# Mutating a helical minibinder against an OmpR/PhoB-type domain

Target, from a bacterial OmpR/PhoB-type domain-containing protein: MLEISLHRPDRIIFEGKEVKVTTIGFSLLYLLAQHRGQVVSYKDILKKLWKDEDVAIYTQINYHICRIRKDISKAINNKSRYVKKIRIIFKTVPGRGLMLDIKEKELETNF

Starting minibinder, 75 residues: NKMSKEERKRMAKELKKMIKELDKQIEALSKRFQKAAAGGSSPDGRREAVEILAILEPLNDMEDRVIIKLDEVQQ

Co-folded model of the target and the binder:
């Protein structure tokens, strides 16, 4: 169960555990959740989260998703079943973009 | 032949040490990434950020593999 709420934009909840996120990290997750199960291109992510595409590079996007995965893993005490699942859910699609690959019933959004 | 309880405990201790060491490296590199990325659009800052992420991603993958191995040892 992943919970994302605009009322608490400095954290998310994964399996009942609060995970602090940066402003960009939260915005990234919110964008991916709006398109659950669909690839969001690096180009679209840059435009939504970084106003000037020339200043931001794809490296920043990959850093933030990498950081999010690590922070979630730590919040659930590095349990191996969730470490594997996190890599599947918060998915990097090489050369294309990112996808929140999670079932509708496992995602809760509050706006 | 399965590992003995003593062998499993010793290996688990070593794997936990590896995770701590990887965490320290990952956090240090993450701070360096943030500094490189905060330098704005400078070519040097961008190059450094790319180089740092190229190290961070394999380290994160390695840590995940060690975490999975630790769970297997503790079963």
């Amino acid at each position: 169960m992943l919970e994302i709420s605009l009322h608490r934009p400095d954290r998310i909840i994964f399996e009942g555990k609060e995970v602090k996120v940066t402003t960009i990290g939260f915005s990234l997750l919110y964008l991916l959740a709006q398109h659950r199960g669909q690839v969001v291109s690096y180009k679209d992510i840059l435009k939504k989260l970084w106003k000037d595409e020339d200043v931001a590079i794809y490296t920043q996007i990959n850093y933030h998703i990498c950081r999010i995965r690590k922070d979630i893993s730590k919040a659930i005490n590095n349990k191996s079943r969730y470490v594997k699942k996190i890599r599947i859910i918060f998915k990097t699609v090489p050369g294309r973009g990112l996808m929140l690959d999670i079932k509708e019933k496992e995602l809760e959004t509050n706006f | 032949n399965k590992m003995s309880k003593e062998e499993r405990k010793r290996m688990a201790k070593e794997l936990k040490k590896m995770i701590k060491e990887l965490d320290k490296q990952i956090e240090a590199l993450s701070k360096r990434f943030q500094k490189a990325a905060a330098g704005g659009s400078s070519p040097d800052g961008r190059r450094e950020a790319v180089e740092i992420l190229a190290i961070l991603e394999p380290l994160n993958d390695m840590e995940d593999r060690v975490i999975i191995k630790l769970d297997e040892v503790q079963q």

The site was mostly helical. Target T59, Q60, N62, Y63 and C66 formed an uncharged patch, followed by the basic target residues R67, K70 and K74, and then a stretch containing target N78, S80, V83, K84 and R87. The binder laid two helices across this surface.

All changes in binding described here were calculated by a model assessing predicted structures, with nothing measured. Target residues are always identified as such, and all others belong to the binder.

## The helix faces around target Y63

Step 1 combined S30A in helix 1 with R46T in helix 2, and computed binding stayed about level. A30 still rested against target Y63, but without a hydroxyl it lost serine's hydrogen bond to target R67. R46 had only grazed target V55 and I57, and T46 made no lasting contact. Those interactions seemed dispensable, but with no gain the starting design was kept.

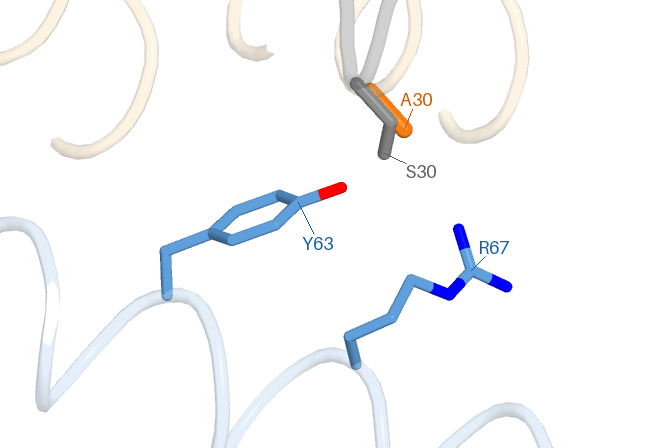
S30A beside target Y63 and R67, with the old side chain in gray, the new one in orange and target residues in blue. Throughout, dashed lines are the polar contacts of just the one model drawn; the text follows the consensus of the predictions, so the two can differ.

Step 2 put V50E and L53G into helix 2, and computed binding went down sharply. L53 had nestled against target T59, N62 and Y63, whereas glycine held none of them. E50 only brushed target T59, where valine had packed. N60 also left target C66, although A37 gained contact with target Q60. The likely cost was lost nonpolar packing, perhaps compounded by glycine's tendency to loosen helices.

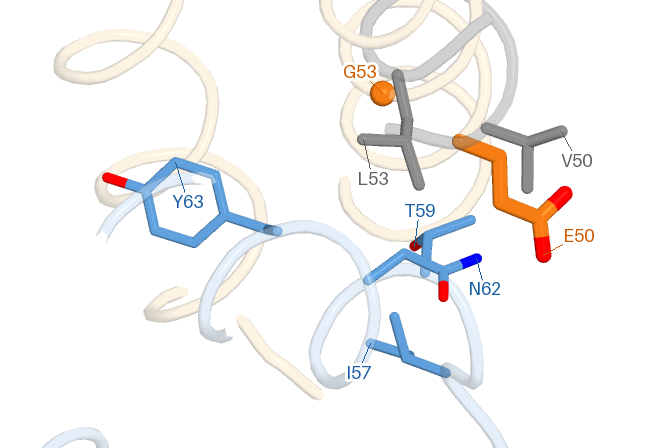
L53G and V50E with target I57, T59, N62 and Y63.

## Helix 2 opposite target V83 and R87

With N60D and D64Y in step 3, computed binding went up. D60 kept asparagine's contact with target C66 and added a salt bridge and a backbone hydrogen bond to target R87. Y64 gave up aspartate's salt bridge to target K70, stayed against target V83 and also lay against target R87. Meanwhile D23 in helix 1 paired with target K70.

An arginine offers a charge for a carboxylate and a broad surface for a ring, so either mutation could have helped. Both were carried forward in the best design so far.

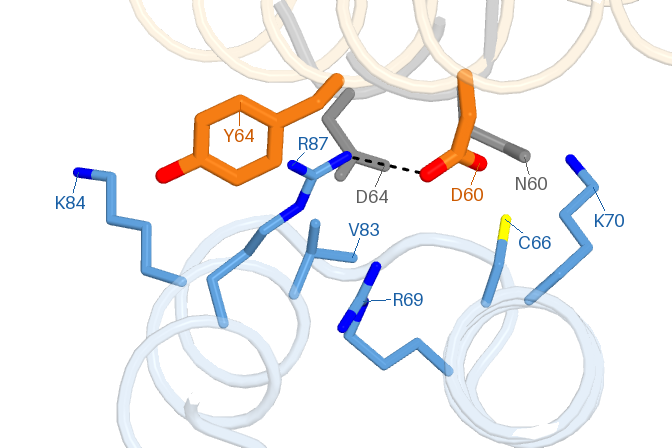
N60D and D64Y among target C66, K70, V83 and R87.

Step 4 paired G40S, in the loop between the helices, with Y64H. Computed binding went down. Histidine touched target V83 and R87 just as tyrosine had, S40 newly skimmed target Q60, and R46 gained a salt bridge to target D54. These contacts did not explain the drop, though the smaller, more polar ring may have covered the surface less well. Y64 stayed.

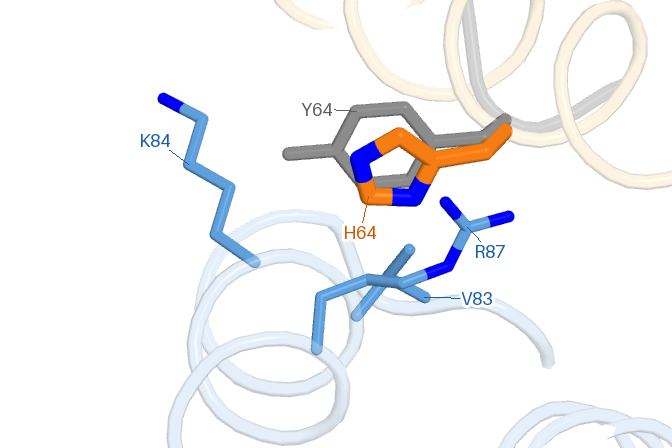
Y64H next to target V83, K84 and R87.

## Helix 1 along target R67, K70 and K74

I26V and E27V, both in helix 1, made up step 5 and sent computed binding far down. Position 26 lay at the fringe of target K70 with either side chain. E27, however, had formed salt bridges to target R67 and K74, while V27 merely grazed the latter. D23 gained a bridge to target K74, evidently without making up the difference. Placing a nonpolar residue by these charges was a plausible cost, as was adding two valines, which are poor helix formers.

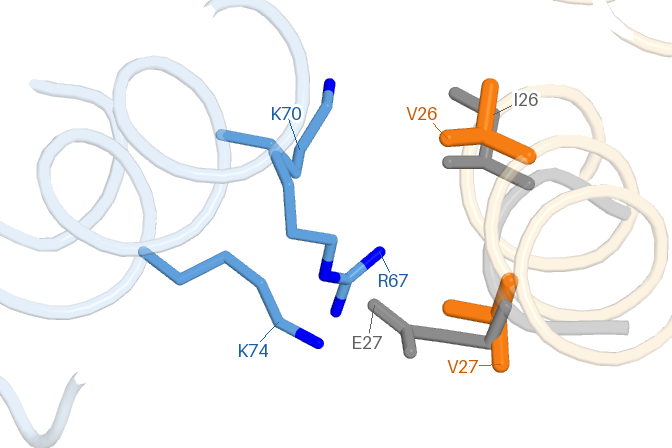
I26V and E27V facing target R67, K70 and K74.

## The target Y63 patch and its flanks

Step 6 introduced F33Q in helix 1 and L53Y in helix 2, and computed binding fell steeply. F33 had covered target T59, Q60 and Y63, while L53 met target T59, N62 and Y63. The variant could not be placed reliably, so its contacts were unknown. Both mutations brought polar groups into a closely packed region, where they may have lacked hydrogen-bond partners.

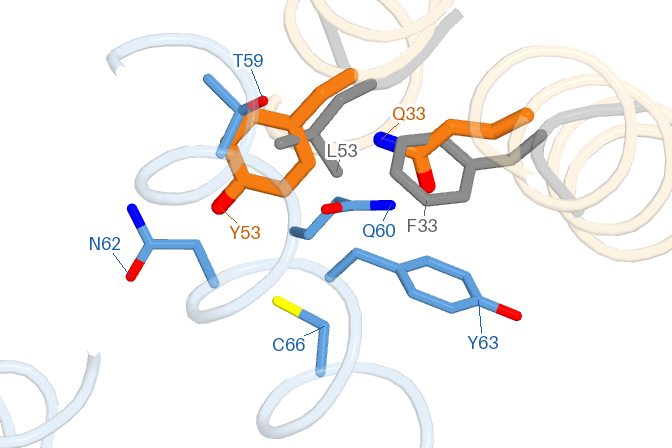
F33Q and L53Y with target T59, Q60, N62, Y63 and C66.

A large drop in computed binding also followed F33L and I67N in step 7. Again there was no trustworthy model of the complex. Leucine kept position 33 nonpolar but lacked the flat ring that had met target Y63. Asparagine replaced a nonpolar helix 2 side chain that had leaned on target N78. Packing could have suffered at either place.

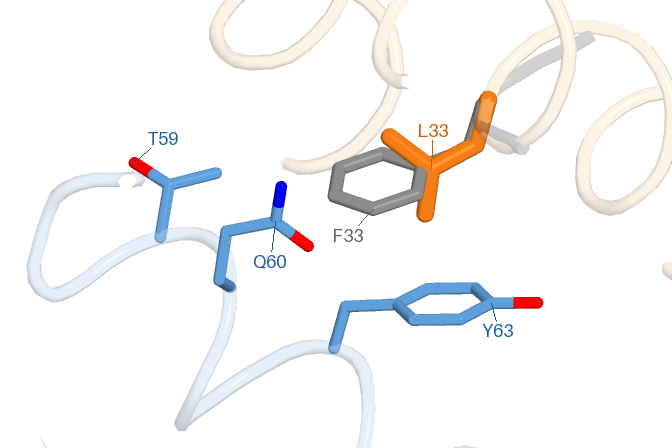
F33L near target T59, Q60 and Y63, with the variant laid onto the earlier design's pose.

Step 8 changed helix 1 with D23R and S30Y, and computed binding went down heavily. D23 had paired with target K70, and S30 had fitted against target Y63 while hydrogen-bonding to target R67. The new arrangement was too uncertain to read. Arginine might have been repelled by the basic surface, and tyrosine might have been too bulky for a spot where alanine had been tolerated.

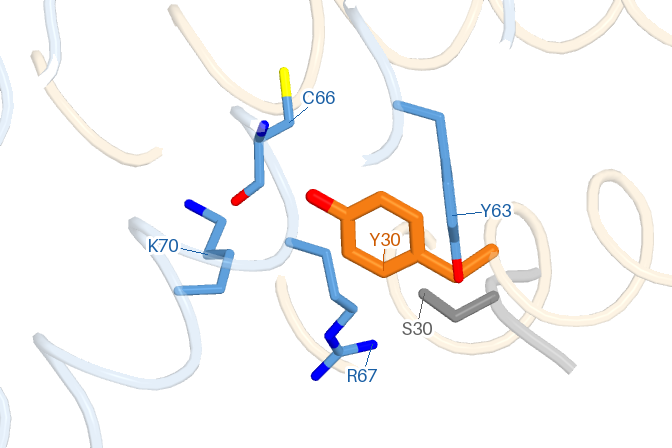
S30Y beside target Y63, C66, R67 and K70.

In step 9, F33Y and the helix 2 mutation L56V lowered computed binding by a wide margin. Y33 held on to target Y63 but lost phenylalanine's contacts with target T59 and Q60. Position 56 swapped a glancing contact with target C66 for one with target Y63.

The neighbors shifted too: Q34 lost its hydrogen bond to target Y63, V50 came off target T59, and L53 came off target N62. An extra hydroxyl may have unsettled the patch, although the shorter, branched valine could also have done so.

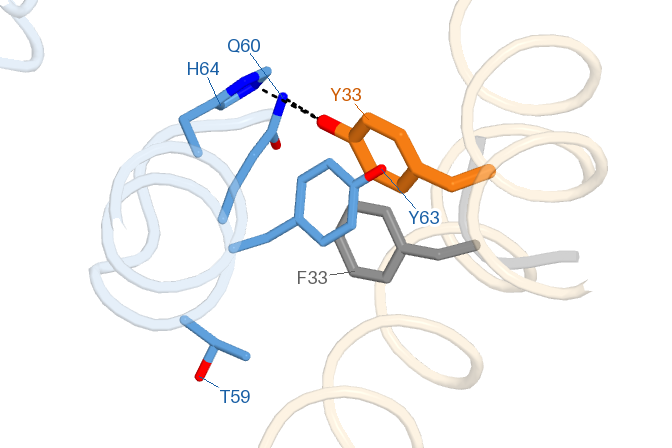
F33Y with target T59, Q60, Y63 and H64.

Step 10 tried L53R and D61T in helix 2. Computed binding plunged, and no dependable bound arrangement emerged. The mutations replaced the leucine that had sat against target T59, N62 and Y63, and an aspartate that had bridged to target R87. Pushing a charge into the uncharged patch was a likely penalty, but it could not be separated from removing the acid.

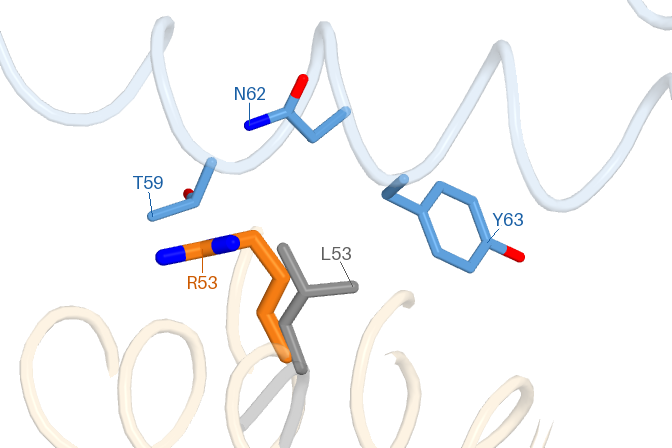
L53R beside target T59, N62 and Y63.

## Around target C66 and the neighboring charges

Step 11, still built on the step 3 design, made E27K and D60S, and computed binding went down. K27 found no stable partner where glutamate had bridged target R67 and K74. S60 retained the backbone hydrogen bond to target R87 but lost the salt bridge and the contact with target C66. Removing two acids and adding a base probably made the binder a poorer match for this positive surface.

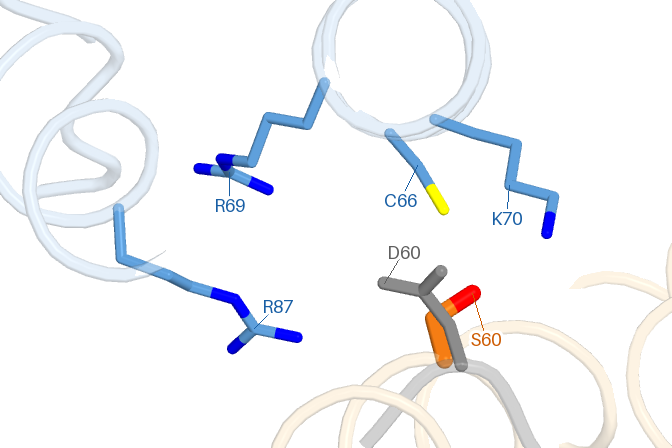
D60S among target C66, R69, K70 and R87.

E27Q and L53F left computed binding essentially unchanged in step 12. F53 kept leucine's contacts with target T59, N62 and Y63 and reached on to target C66. Q27 lost both of glutamate's salt bridges, S30 lost its hydrogen bond to target R67, and D60 lost its contact with target C66 and its backbone hydrogen bond to target R87. Broader packing may have offset these losses, or both mutations may have mattered little. The pair was not adopted.

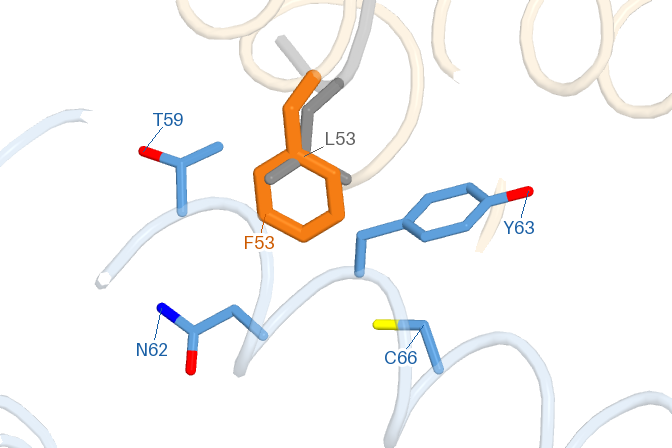
L53F with target T59, N62, Y63 and C66.

Step 13 combined G40S with the reversion D60N, and computed binding hardly moved. S40 lightly touched target V55, where glycine had made no contact. N60 lost the salt bridge to target R87 but kept the backbone hydrogen bond and the packing against target C66. The charge at position 60 therefore looked optional. This pointed toward position 64 as the larger influence in steps 3 and 4, although it was never changed alone. G40 and D60 remained.

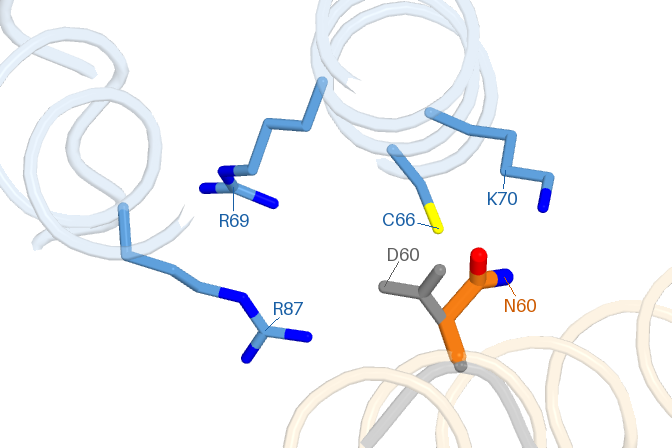
D60N near target C66, R69, K70 and R87.

Step 14 brought together Q34E in helix 1 and L53F, and computed binding went up. E34 packed against and hydrogen-bonded to target Y63, as glutamine had. F53 again extended leucine's footprint to target C66, while V50 loosened from target T59 and D60 lost its backbone hydrogen bond to target R87.

The ring may have filled the patch better, this time with E27 intact. Glutamate could also have contributed, as a stronger hydrogen-bond acceptor and an added negative charge near a basic site. This variant became the best design so far.

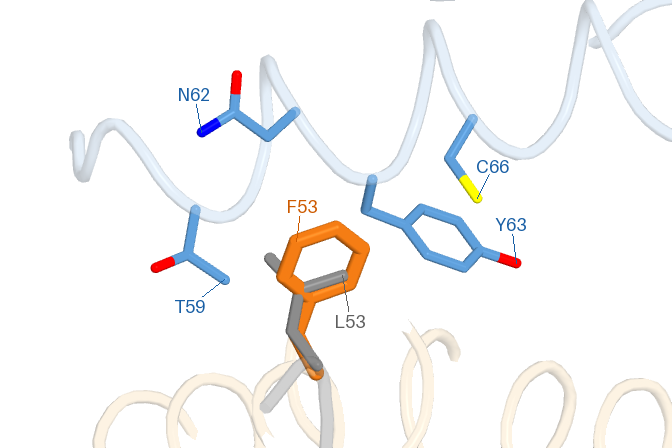
L53F against target T59, N62, Y63 and C66.

## The rim near target T59, Q60 and K70

In step 15, V50Q and E63Q in helix 2 made no real difference to computed binding. Q50 settled against target T59, where valine had only skimmed target I57 and T59. Q63 replaced a salt bridge to target K70 with a hydrogen bond. D60 then paired with that lysine, and D23 switched from it to target K74. Nearby acids seemed able to cover for one another, and neither mutation was kept.

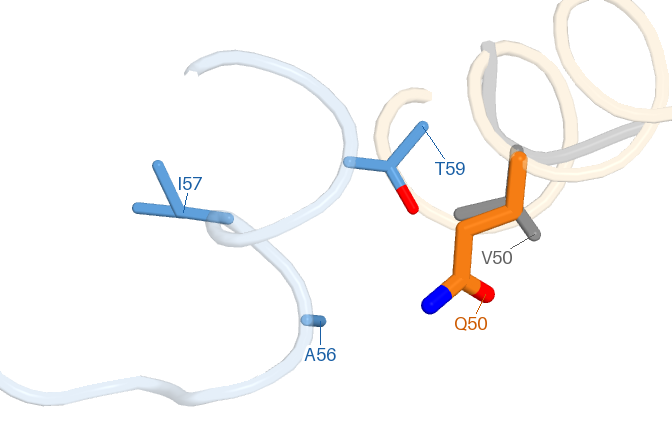
V50Q next to target A56, I57 and T59.

Step 16 made A37E in helix 1 and E63R in helix 2, and computed binding held about steady. Alanine had scarcely reached target Q60, whereas E37 packed against and hydrogen-bonded to target Q60 and H64. R63 lost the salt bridge to target K70 but lay along it and hydrogen-bonded to target N78. V50 regained target T59, while the bridges from D23 to target K70 and from E27 to target K74 disappeared. Gains and losses may have canceled, and the pair was left out.

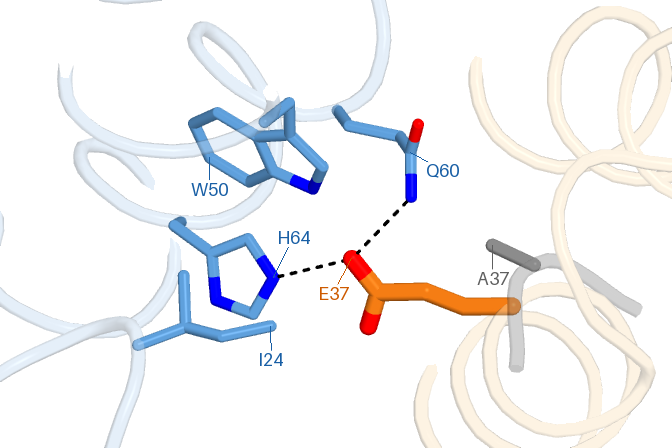
A37E with target I24, W50, Q60 and H64.

## The interface as a whole

The best design overall came from step 14. It carried Q34E, L53F, N60D and D64Y, with higher computed binding than the start and a confidently predicted interface.

Final sequence: NKMSKEERKRMAKELKKMIKELDKQIEALSKRFEKAAAGGSSPDGRREAVEIFAILEPLDDMEYRVIIKLDEVQQ

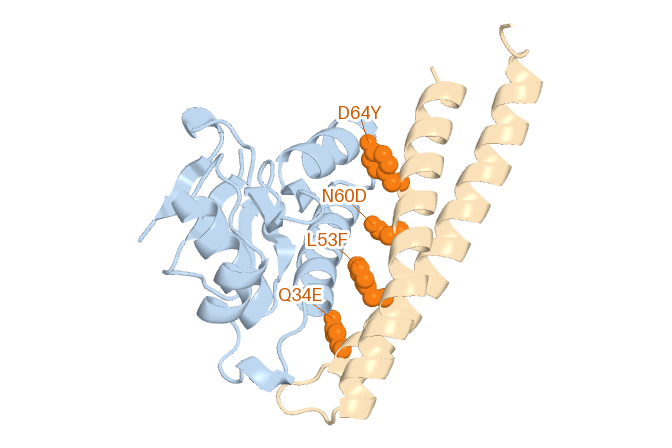
The final complex, with the target in pale blue, the binder in pale orange and the side chains from Q34E, L53F, N60D and D64Y as orange spheres.

Because mutations came in pairs, the preferences of single positions remained inferences. The predictions favored nonpolar rings at 33 and 53 against the target T59 and Y63 patch, flanked by a small residue at 30 and a hydrogen-bond acceptor at 34. Opposite target R67, K70, K74 and R87 they favored a broadly acidic face, supplied by D23, E27, D60, D61 and E63, although amides at 27, 60 or 63 were tolerated in the pairs tried. Tyrosine at 64 suited target V83 and R87, while positions 37, 46, 50 and 63 allowed some variety.

The predictions argued against glycine, arginine or tyrosine at 53, any of the tested replacements for F33, a bulky residue at 30, and valine or lysine at 27 or arginine at 23 in place of the acids facing the target's basic helix.